The target is a HIT domain-containing protein from Legionellales. Its site combines helices, which present both nonpolar and charged side chains, with neighboring loops. The binder is an antibody Fv.

Target sequence: MFSIDERILNSSVFVCESRLSTVLVKNDSRFPWLLLVPRVEGVQEITQLSPKQQLVLMEEIDLFSRVLQACCEPDKLNIGALGNIVSQLHIHIVARFKTDIAWPHSVWQPLADSCSYDLQTLEIFIGRIKEQITCLSRPADLLLFPK

Starting Fv: VH: EVQLVESGGGLVQPGGSLRLSCAASGFTFKLYDMNWVRQAPGKGLEWVGEIRNIVKSYTTHYAESVKGRFTISRDDSKNSLYLQMNSLKTEDTAVYYCARKRFQFLPTGKLALVFDPWGQGTTVTVSS VL: DIVMTQTPLSLSVTPGQPASISCKSSQSLLKIPGLIYFNWVLQKPGQSPQRLIYEDSSFDSGVPDRFSGSGSGTDFTLKISRVEAEDVGVYYCMQLVGPPTFGQGTKLEIK

Here is the predicted structure of the unmutated complex.
Amino acid sequence: MFSIDERILNSSVFVCESRLSTVLVKNDSRFPWLLLVPRVEGVQEITQLSPKQQLVLMEEIDLFSRVLQACCEPDKLNIGALGNIVSQLHIHIVARFKTDIAWPHSVWQPLADSCSYDLQTLEIFIGRIKEQITCLSRPADLLLFPK
Amino acid sequence: EVQLVESGGGLVQPGGSLRLSCAASGFTFKLYDMNWVRQAPGKGLEWVGEIRNIVKSYTTHYAESVKGRFTISRDDSKNSLYLQMNSLKTEDTAVYYCARKRFQFLPTGKLALVFDPWGQGTTVTVSS
Amino acid sequence: DIVMTQTPLSLSVTPGQPASISCKSSQSLLKIPGLIYFNWVLQKPGQSPQRLIYEDSSFDSGVPDRFSGSGSGTDFTLKISRVEAEDVGVYYCMQLVGPPTFGQGTKLEIK
């Protein structure tokens, strides 16, 4: 049935399931980073989603972008779907700061110094993300939202 | 442009009451815990109290010096924070600031807990 | 309550010279690794307080890089490598581990 690529699962922590997507935090302490994985089997590109699914995906990108903005107050958001390494469709939403290690360049380039979060810090960050989801979402936006 | 603006300060006699307001703009007010901080003339900063956001059920906490006399409330639909001050004493004379509490994500992957922004302040004078 | 103690309480500096302000807390501010509860706050003459620096480095945009913070646990230091006229004001340390408390303030003046 539908499953998320292990390379996404091994590098991320589950947050919630929205109407279309599974939402995760990428475990990279250099950048606040959400992944949205549409729960559609065999999809690698946005163009393979139905028109209705594309509209839902855009609503979810908007919602989770606003969540990340509230958590971090970044200088910019960078939003993309790449898939050159992991071909399963997944949307990146990345908070960018003028002080971050990659500014003004993209985070989708070879960077030598990947770092995991300290576990307790990551738990607090995910907790803050969940608080913002609670405030900004409607009940109909979410399918699974564990405490 | 994130902004907080206090109002309602003035001159009041000991034992009197006064209500301060803080109007928020440029951010989604309901997401944040809010605080009152005061500064007596020629003195340093003193925390007065906090009110948590709706996820924390609007719980309030107060400095011991004002507990039982001051009440903090908020109206998220009006982006407004309030401080009801009763049984005022001359020692309550101060400039009163509101401040937003938030987490700041740092380049190191750490989180900092900060007051940002602060309002411009409103002056309360308790004098006979 | 956690007591925050600043030294010195007053500092008069020739322009271009360094300045150093110390703050000690009555308890360790290390509660959760990766979470910083300590701040420096600046109040310029006639202005409201403003956020300056987190614990051990300059992270706020608009804060000049001549400012630096260091320390952890109970001992914290703010340094200005070359003081300028715009740096005058009162510097407060503060903590957010428990009910927020502030140091007494350090008044920085230009000679």

All structures here are models, and every effect on binding is a computed estimate that no experiment has tested. The prefixes H: and L: mark the antibody's heavy and light chains, each numbered sequentially; target residues have no prefix. Each mutant is made from and compared with the reference, the best design so far.

Introduced into the starting Fv, H:F105D with H:L111N is a predicted setback for binding. In CDR-H3, H:Phe105 lies against Pro32, Phe97 and Tyr117, and H:Leu111 against Thr121 and Phe125. Polar side chains probably suit these largely nonpolar surfaces poorly, although the mutant cannot be placed reliably.

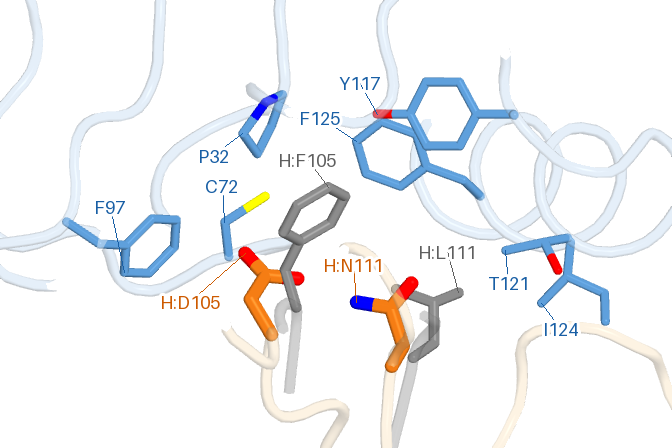
H:F105D and H:L111N overlaid on the reference pose, with old side chains gray, new ones orange, and target residues including Pro32, Phe97 and Phe125 blue. In every panel, a dashed line is a polar contact in that particular model; the description keeps to bonds found in a majority of the models.

H:I54D with H:F105T is predicted to weaken binding. H:Ile54, in CDR-H2, only grazes Cys135, so removal of the well-packed ring at H:105 is the likelier cause. The mutant's own contacts are uncertain.

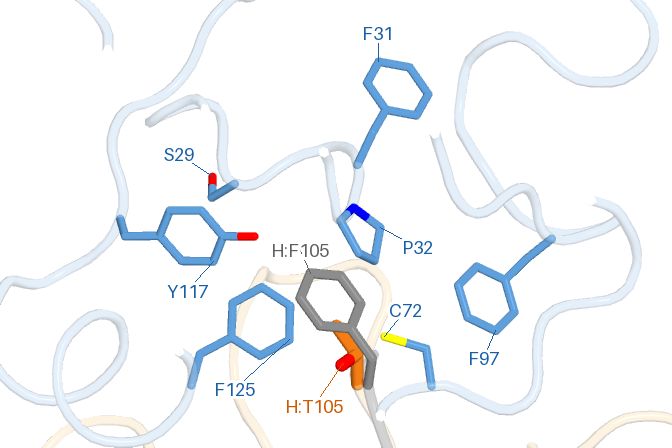
H:F105T overlaid on the reference pose, near Pro32, Phe97 and Tyr117.

In the H:L31A mutant, modeled binding is much stronger than in the reference. The CDR-H1 leucine rests on Gln132 and Cys135, whereas alanine hydrogen-bonds to Gln132 through its backbone. Elsewhere, H:Asn53 gains a hydrogen bond to Glu131, H:Phe105 reaches Phe125 and H:Leu111 reaches Arg128, while losses include the salt bridge from H:Lys56 to Glu131. The smaller side chain may let the whole Fv settle differently. This mutant becomes the reference.

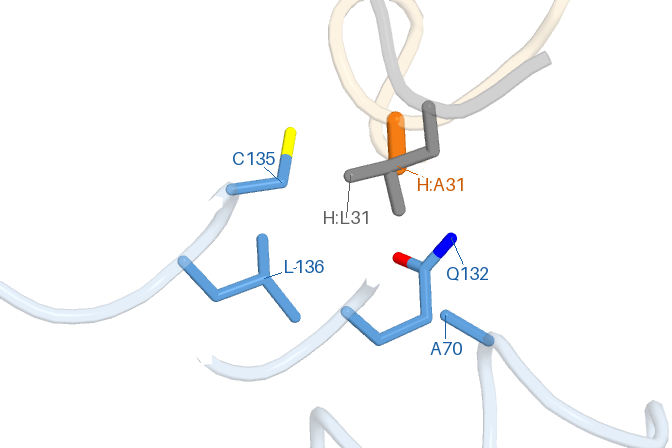
H:L31A beside Gln132, Cys135 and Leu136.

The pair H:F103E and H:P107L is a neutral change for predicted binding. Glutamate keeps the phenylalanine's contact with Arg128 and adds a salt bridge to it, while leucine, like proline, only skims the target's loops. H:Tyr32 and H:Arg102 lose their contacts with Glu73, which may offset any gain.

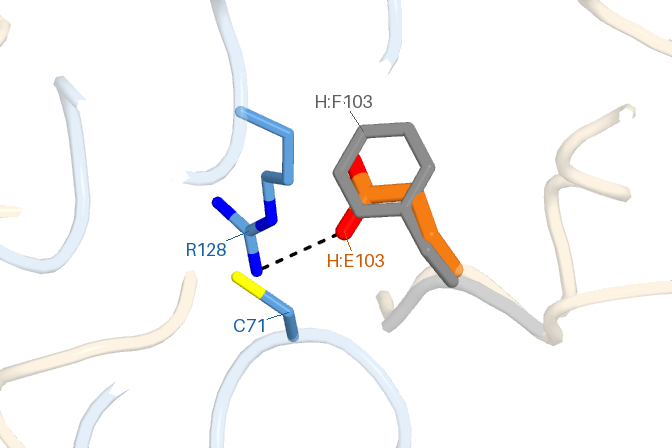
H:F103E beside Cys71 and Arg128.

H:F105D with L:P33H is expected to weaken binding greatly. In the reference, H:Phe105 nestles among Phe31, Pro32, Cys72, Phe97, Tyr117 and Phe125, and L:Pro33 of CDR-L1 meets Gln120. No dependable pose emerges for the mutant, but burying a carboxylate in that hydrophobic pocket would plausibly be costly.

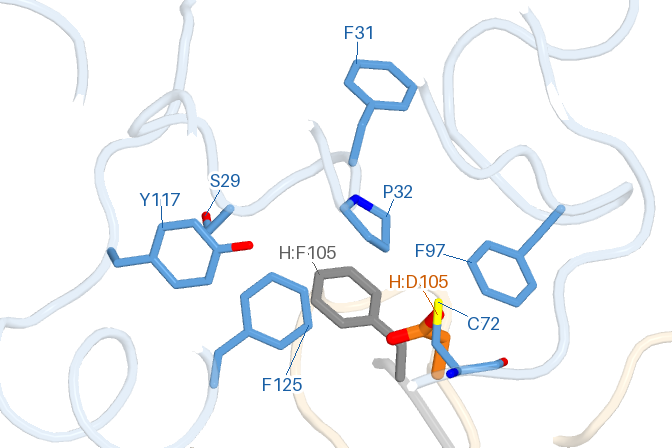
H:F105D overlaid on the reference pose, among Phe31, Pro32, Phe97 and Phe125.

With H:G109N and L:P33A, computed binding is far weaker than in the reference. The backbone-to-backbone hydrogen bond between H:Gly109 and Ser29 gives way to an asparagine that touches and hydrogen-bonds to the same serine. Alanine trades the proline's packing on Gln120 for a backbone hydrogen bond. CDR-H3 also loses contacts with Phe125 and Arg128. Glycine and proline both influence loop shape, so either replacement could be responsible.

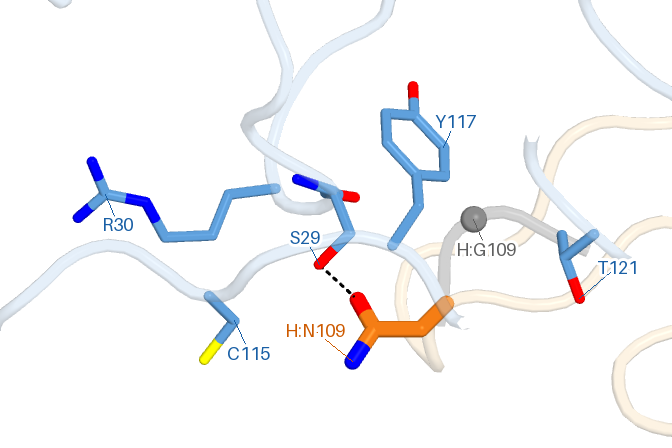
H:G109N near Ser29, Arg30 and Tyr117.

Introduced together, H:A31Y and L:P33N are a large predicted setback. They replace residues that engage Gln132 and Gln120, and the resulting complex is too uncertain to interpret. A bulky tyrosine may crowd the position where alanine outperforms leucine, though the missing proline could also matter.

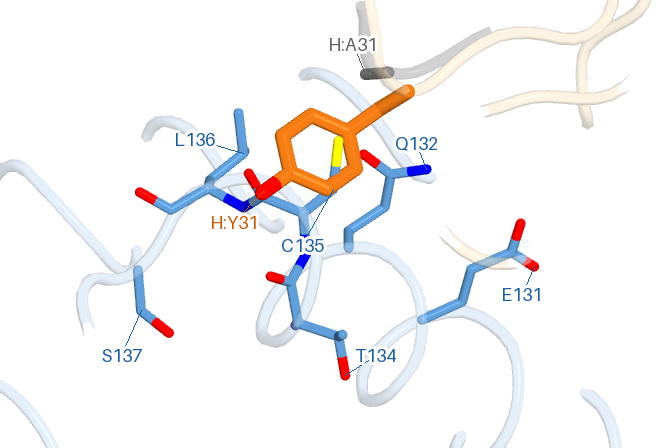
H:A31Y overlaid on the reference pose, near Gln132, Cys135 and Leu136.

H:F105T with H:P107Q sharply weakens modeled binding. Threonine retains Pro32, Cys72 and Phe125 but no longer reaches Phe31, Phe97 or Tyr117. Glutamine adds a hydrogen bond to Thr99, while H:Tyr32 loses its bond to Glu73. The new contacts apparently cannot make up for a partly emptied pocket.

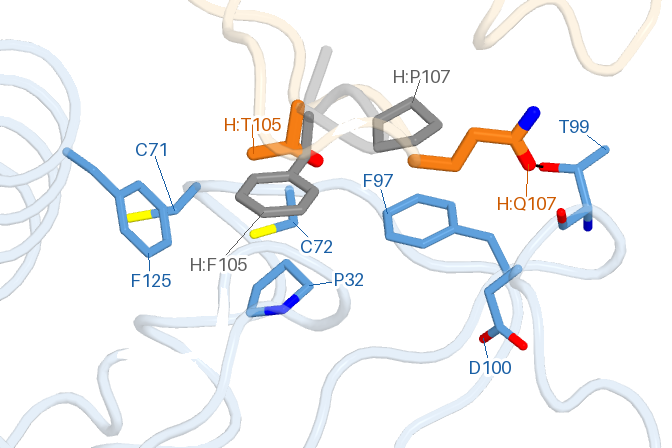
H:F105T and H:P107Q with Pro32, Cys72, Phe97 and Thr99.

In the mutant carrying H:P107G and H:T108P, predicted binding is far weaker than in the reference. Both original residues merely brush the loop around Ser29, and the mutant has no trustworthy pose, so contacts do not explain the result. An altered CDR-H3 conformation is one possibility.

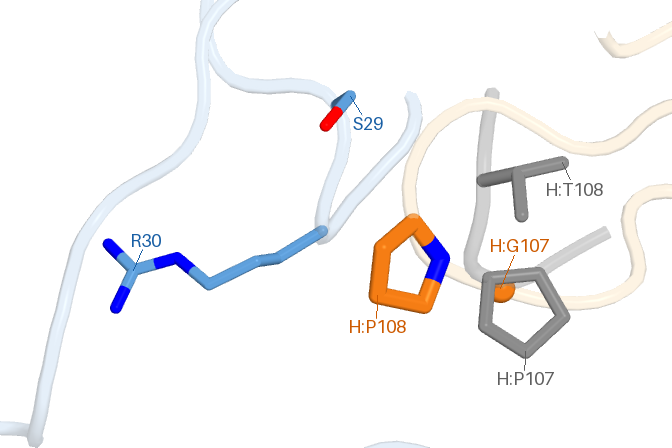
H:P107G and H:T108P beside Ser29 and Arg30.

L:I32L is a neutral change for computed binding. Isoleucine and leucine both lean on Ile124, suggesting that this helical surface is indifferent to where the side chain branches. The reference keeps its isoleucine.

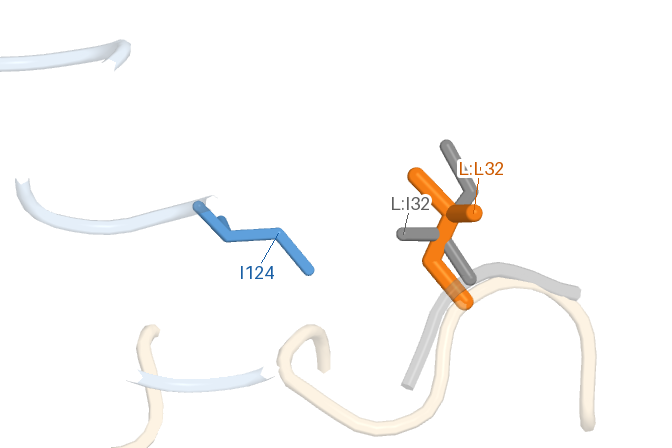
L:I32L beside Ile124.

H:F105V greatly weakens predicted binding. Valine still touches Pro32 and Cys72 but loses the pocket's aromatic residues, and new contacts elsewhere, including a restored salt bridge from H:Lys56 to Glu131, do not compensate. This single replacement isolates the position and implies that hydrophobicity is insufficient without the ring's reach and flat face.

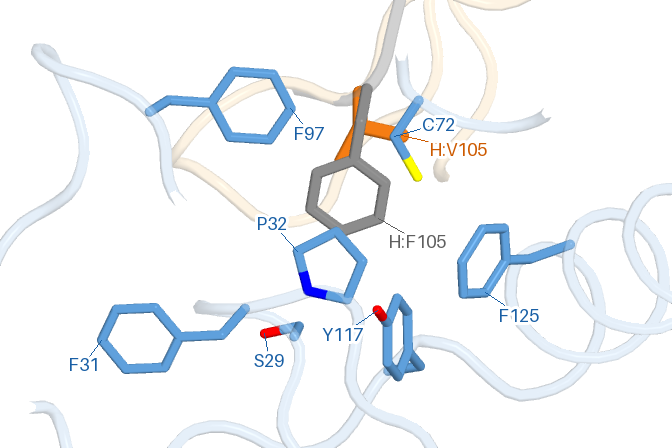
H:F105V among Pro32, Cys72, Phe97, Tyr117 and Phe125.

With H:F105H and L:I32W, modeled binding is weaker than in the reference. Histidine preserves much of the pocket packing and hydrogen-bonds to Tyr117, but loses Phe31 and Phe97. Tryptophan lies on Gln120 instead of Ile124. A smaller, more polar ring may be only a partial substitute for phenylalanine, although the two effects cannot be separated.

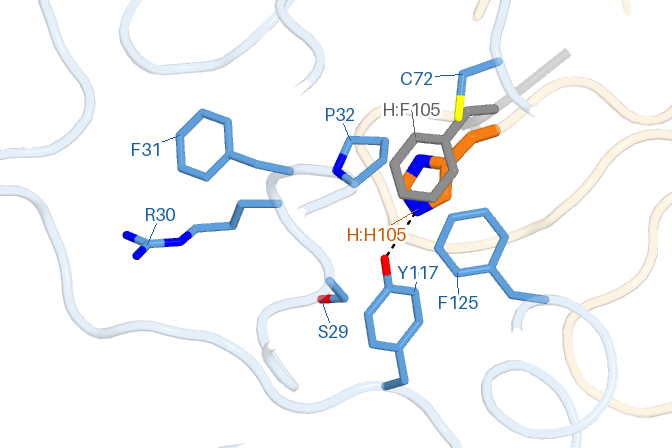
H:F105H near Phe31, Pro32, Tyr117 and Phe125.

The combination of H:V55A and L:I32N is a predicted improvement. In CDR-H2, alanine keeps the valine's contacts with Glu131 and Thr134 but gives up Cys135, against which H:Asn53 and H:Ile54 now pack. The light-chain asparagine still meets Ile124. Trimming the valine may let its neighbors approach the helix, though either replacement could supply the gain. Both pass into the new reference.

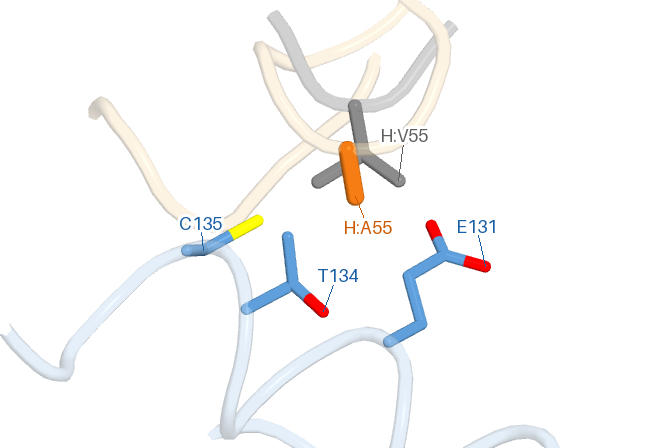
H:V55A beside Glu131, Thr134 and Cys135.

H:P107N has essentially no effect on expected binding. Asparagine, like proline, makes only glancing contact with Ser29 and Arg30, so little seems to be gained or lost. Proline is retained.

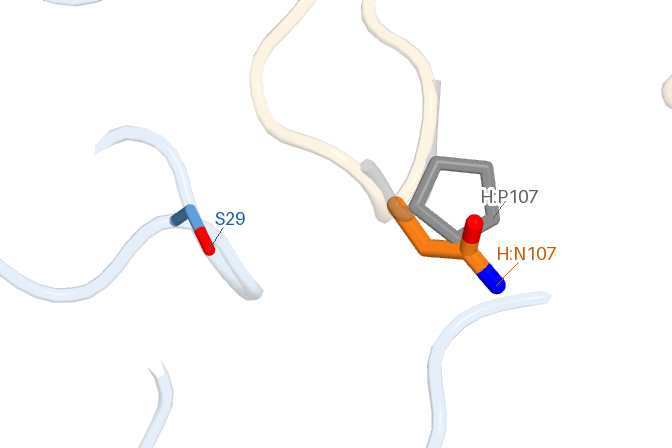
H:P107N beside Ser29.

In the mutant with H:R100Y and H:F103V, computed binding is much weaker than in the reference. Tyrosine reduces the arginine's salt bridge with Glu73 to a hydrogen bond, while valine remains against Arg128. H:Tyr32 loses Ala70, H:Phe105 loses Phe125, and H:Leu111 shifts from Arg128 toward Thr121 and Ile124. The cost may lie in this wider rearrangement, and neither replacement can be singled out.

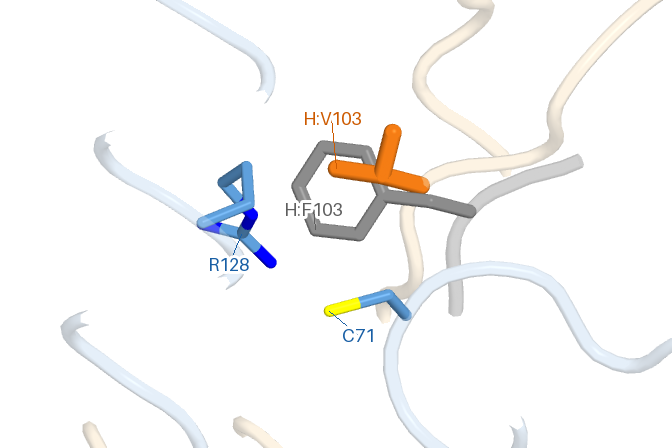
H:F103V beside Cys71 and Arg128.

Introduced together, H:T108P and H:L111F are an improvement for predicted binding. Proline, like threonine, sits at the fringe near Ser29. Phenylalanine keeps the leucine's contact with Phe125 and exchanges Arg128 for Thr121. H:Gln104 gains hydrogen bonds to the backbone of Cys72 and Glu73, although H:Arg100 loses its salt bridge and H:Phe105 parts from Phe125. Aromatic packing, a stiffer loop or both may be responsible. The earlier setback involving H:T108P may therefore reflect its context, including the adjacent glycine. Both replacements are kept.

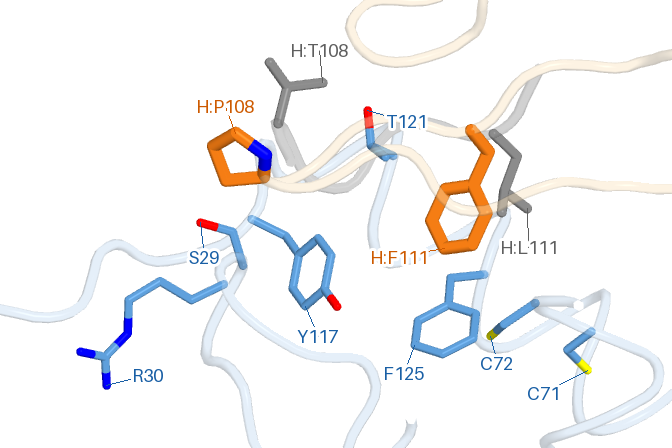
H:T108P and H:L111F with Ser29, Arg30, Thr121 and Phe125.

This mutant is the best of the series, carrying H:L31A, H:V55A, H:T108P, H:L111F and L:I32N. Its interface is modeled with confidence, and it is predicted to bind far better than the starting Fv.

Final Fv: VH: EVQLVESGGGLVQPGGSLRLSCAASGFTFKAYDMNWVRQAPGKGLEWVGEIRNIAKSYTTHYAESVKGRFTISRDDSKNSLYLQMNSLKTEDTAVYYCARKRFQFLPPGKFALVFDPWGQGTTVTVSS VL: DIVMTQTPLSLSVTPGQPASISCKSSQSLLKNPGLIYFNWVLQKPGQSPQRLIYEDSSFDSGVPDRFSGSGSGTDFTLKISRVEAEDVGVYYCMQLVGPPTFGQGTKLEIK

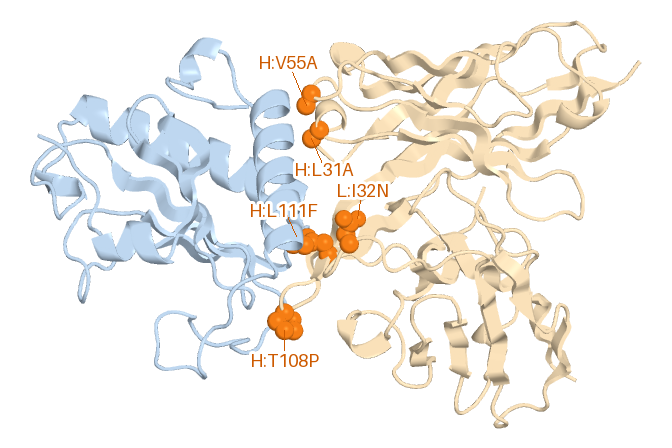
The final complex, with the target pale blue, the binder pale orange and side chains that differ from the start shown as orange spheres.

Against this target, the predictions favor a CDR-H3 anchored by phenylalanine at H:105, in the pocket formed by Pro32, Cys72, Phe97 and Tyr117. Around it, the best model places a large nonpolar side chain at H:111 against Thr121 and Phe125, and uses H:Gln104 and H:Gly109 to hydrogen-bond to the target's backbone. Along the helix from Glu131 to Cys135, small side chains are favored, clearly at H:31 and more tentatively at H:55, with H:Asn53 supplying a hydrogen bond. Positions L:32 and H:107 appear more tolerant, each accepting asparagine.

The predictions argue chiefly against a small or charged residue at H:105 and against bulk at H:31. They also suggest caution in replacing H:Gly109, L:Pro33 or H:Arg100, although that evidence comes only from paired replacements. Overall, they favor a filled aromatic pocket and an uncrowded fit to the helix over added polar contacts that disturb either.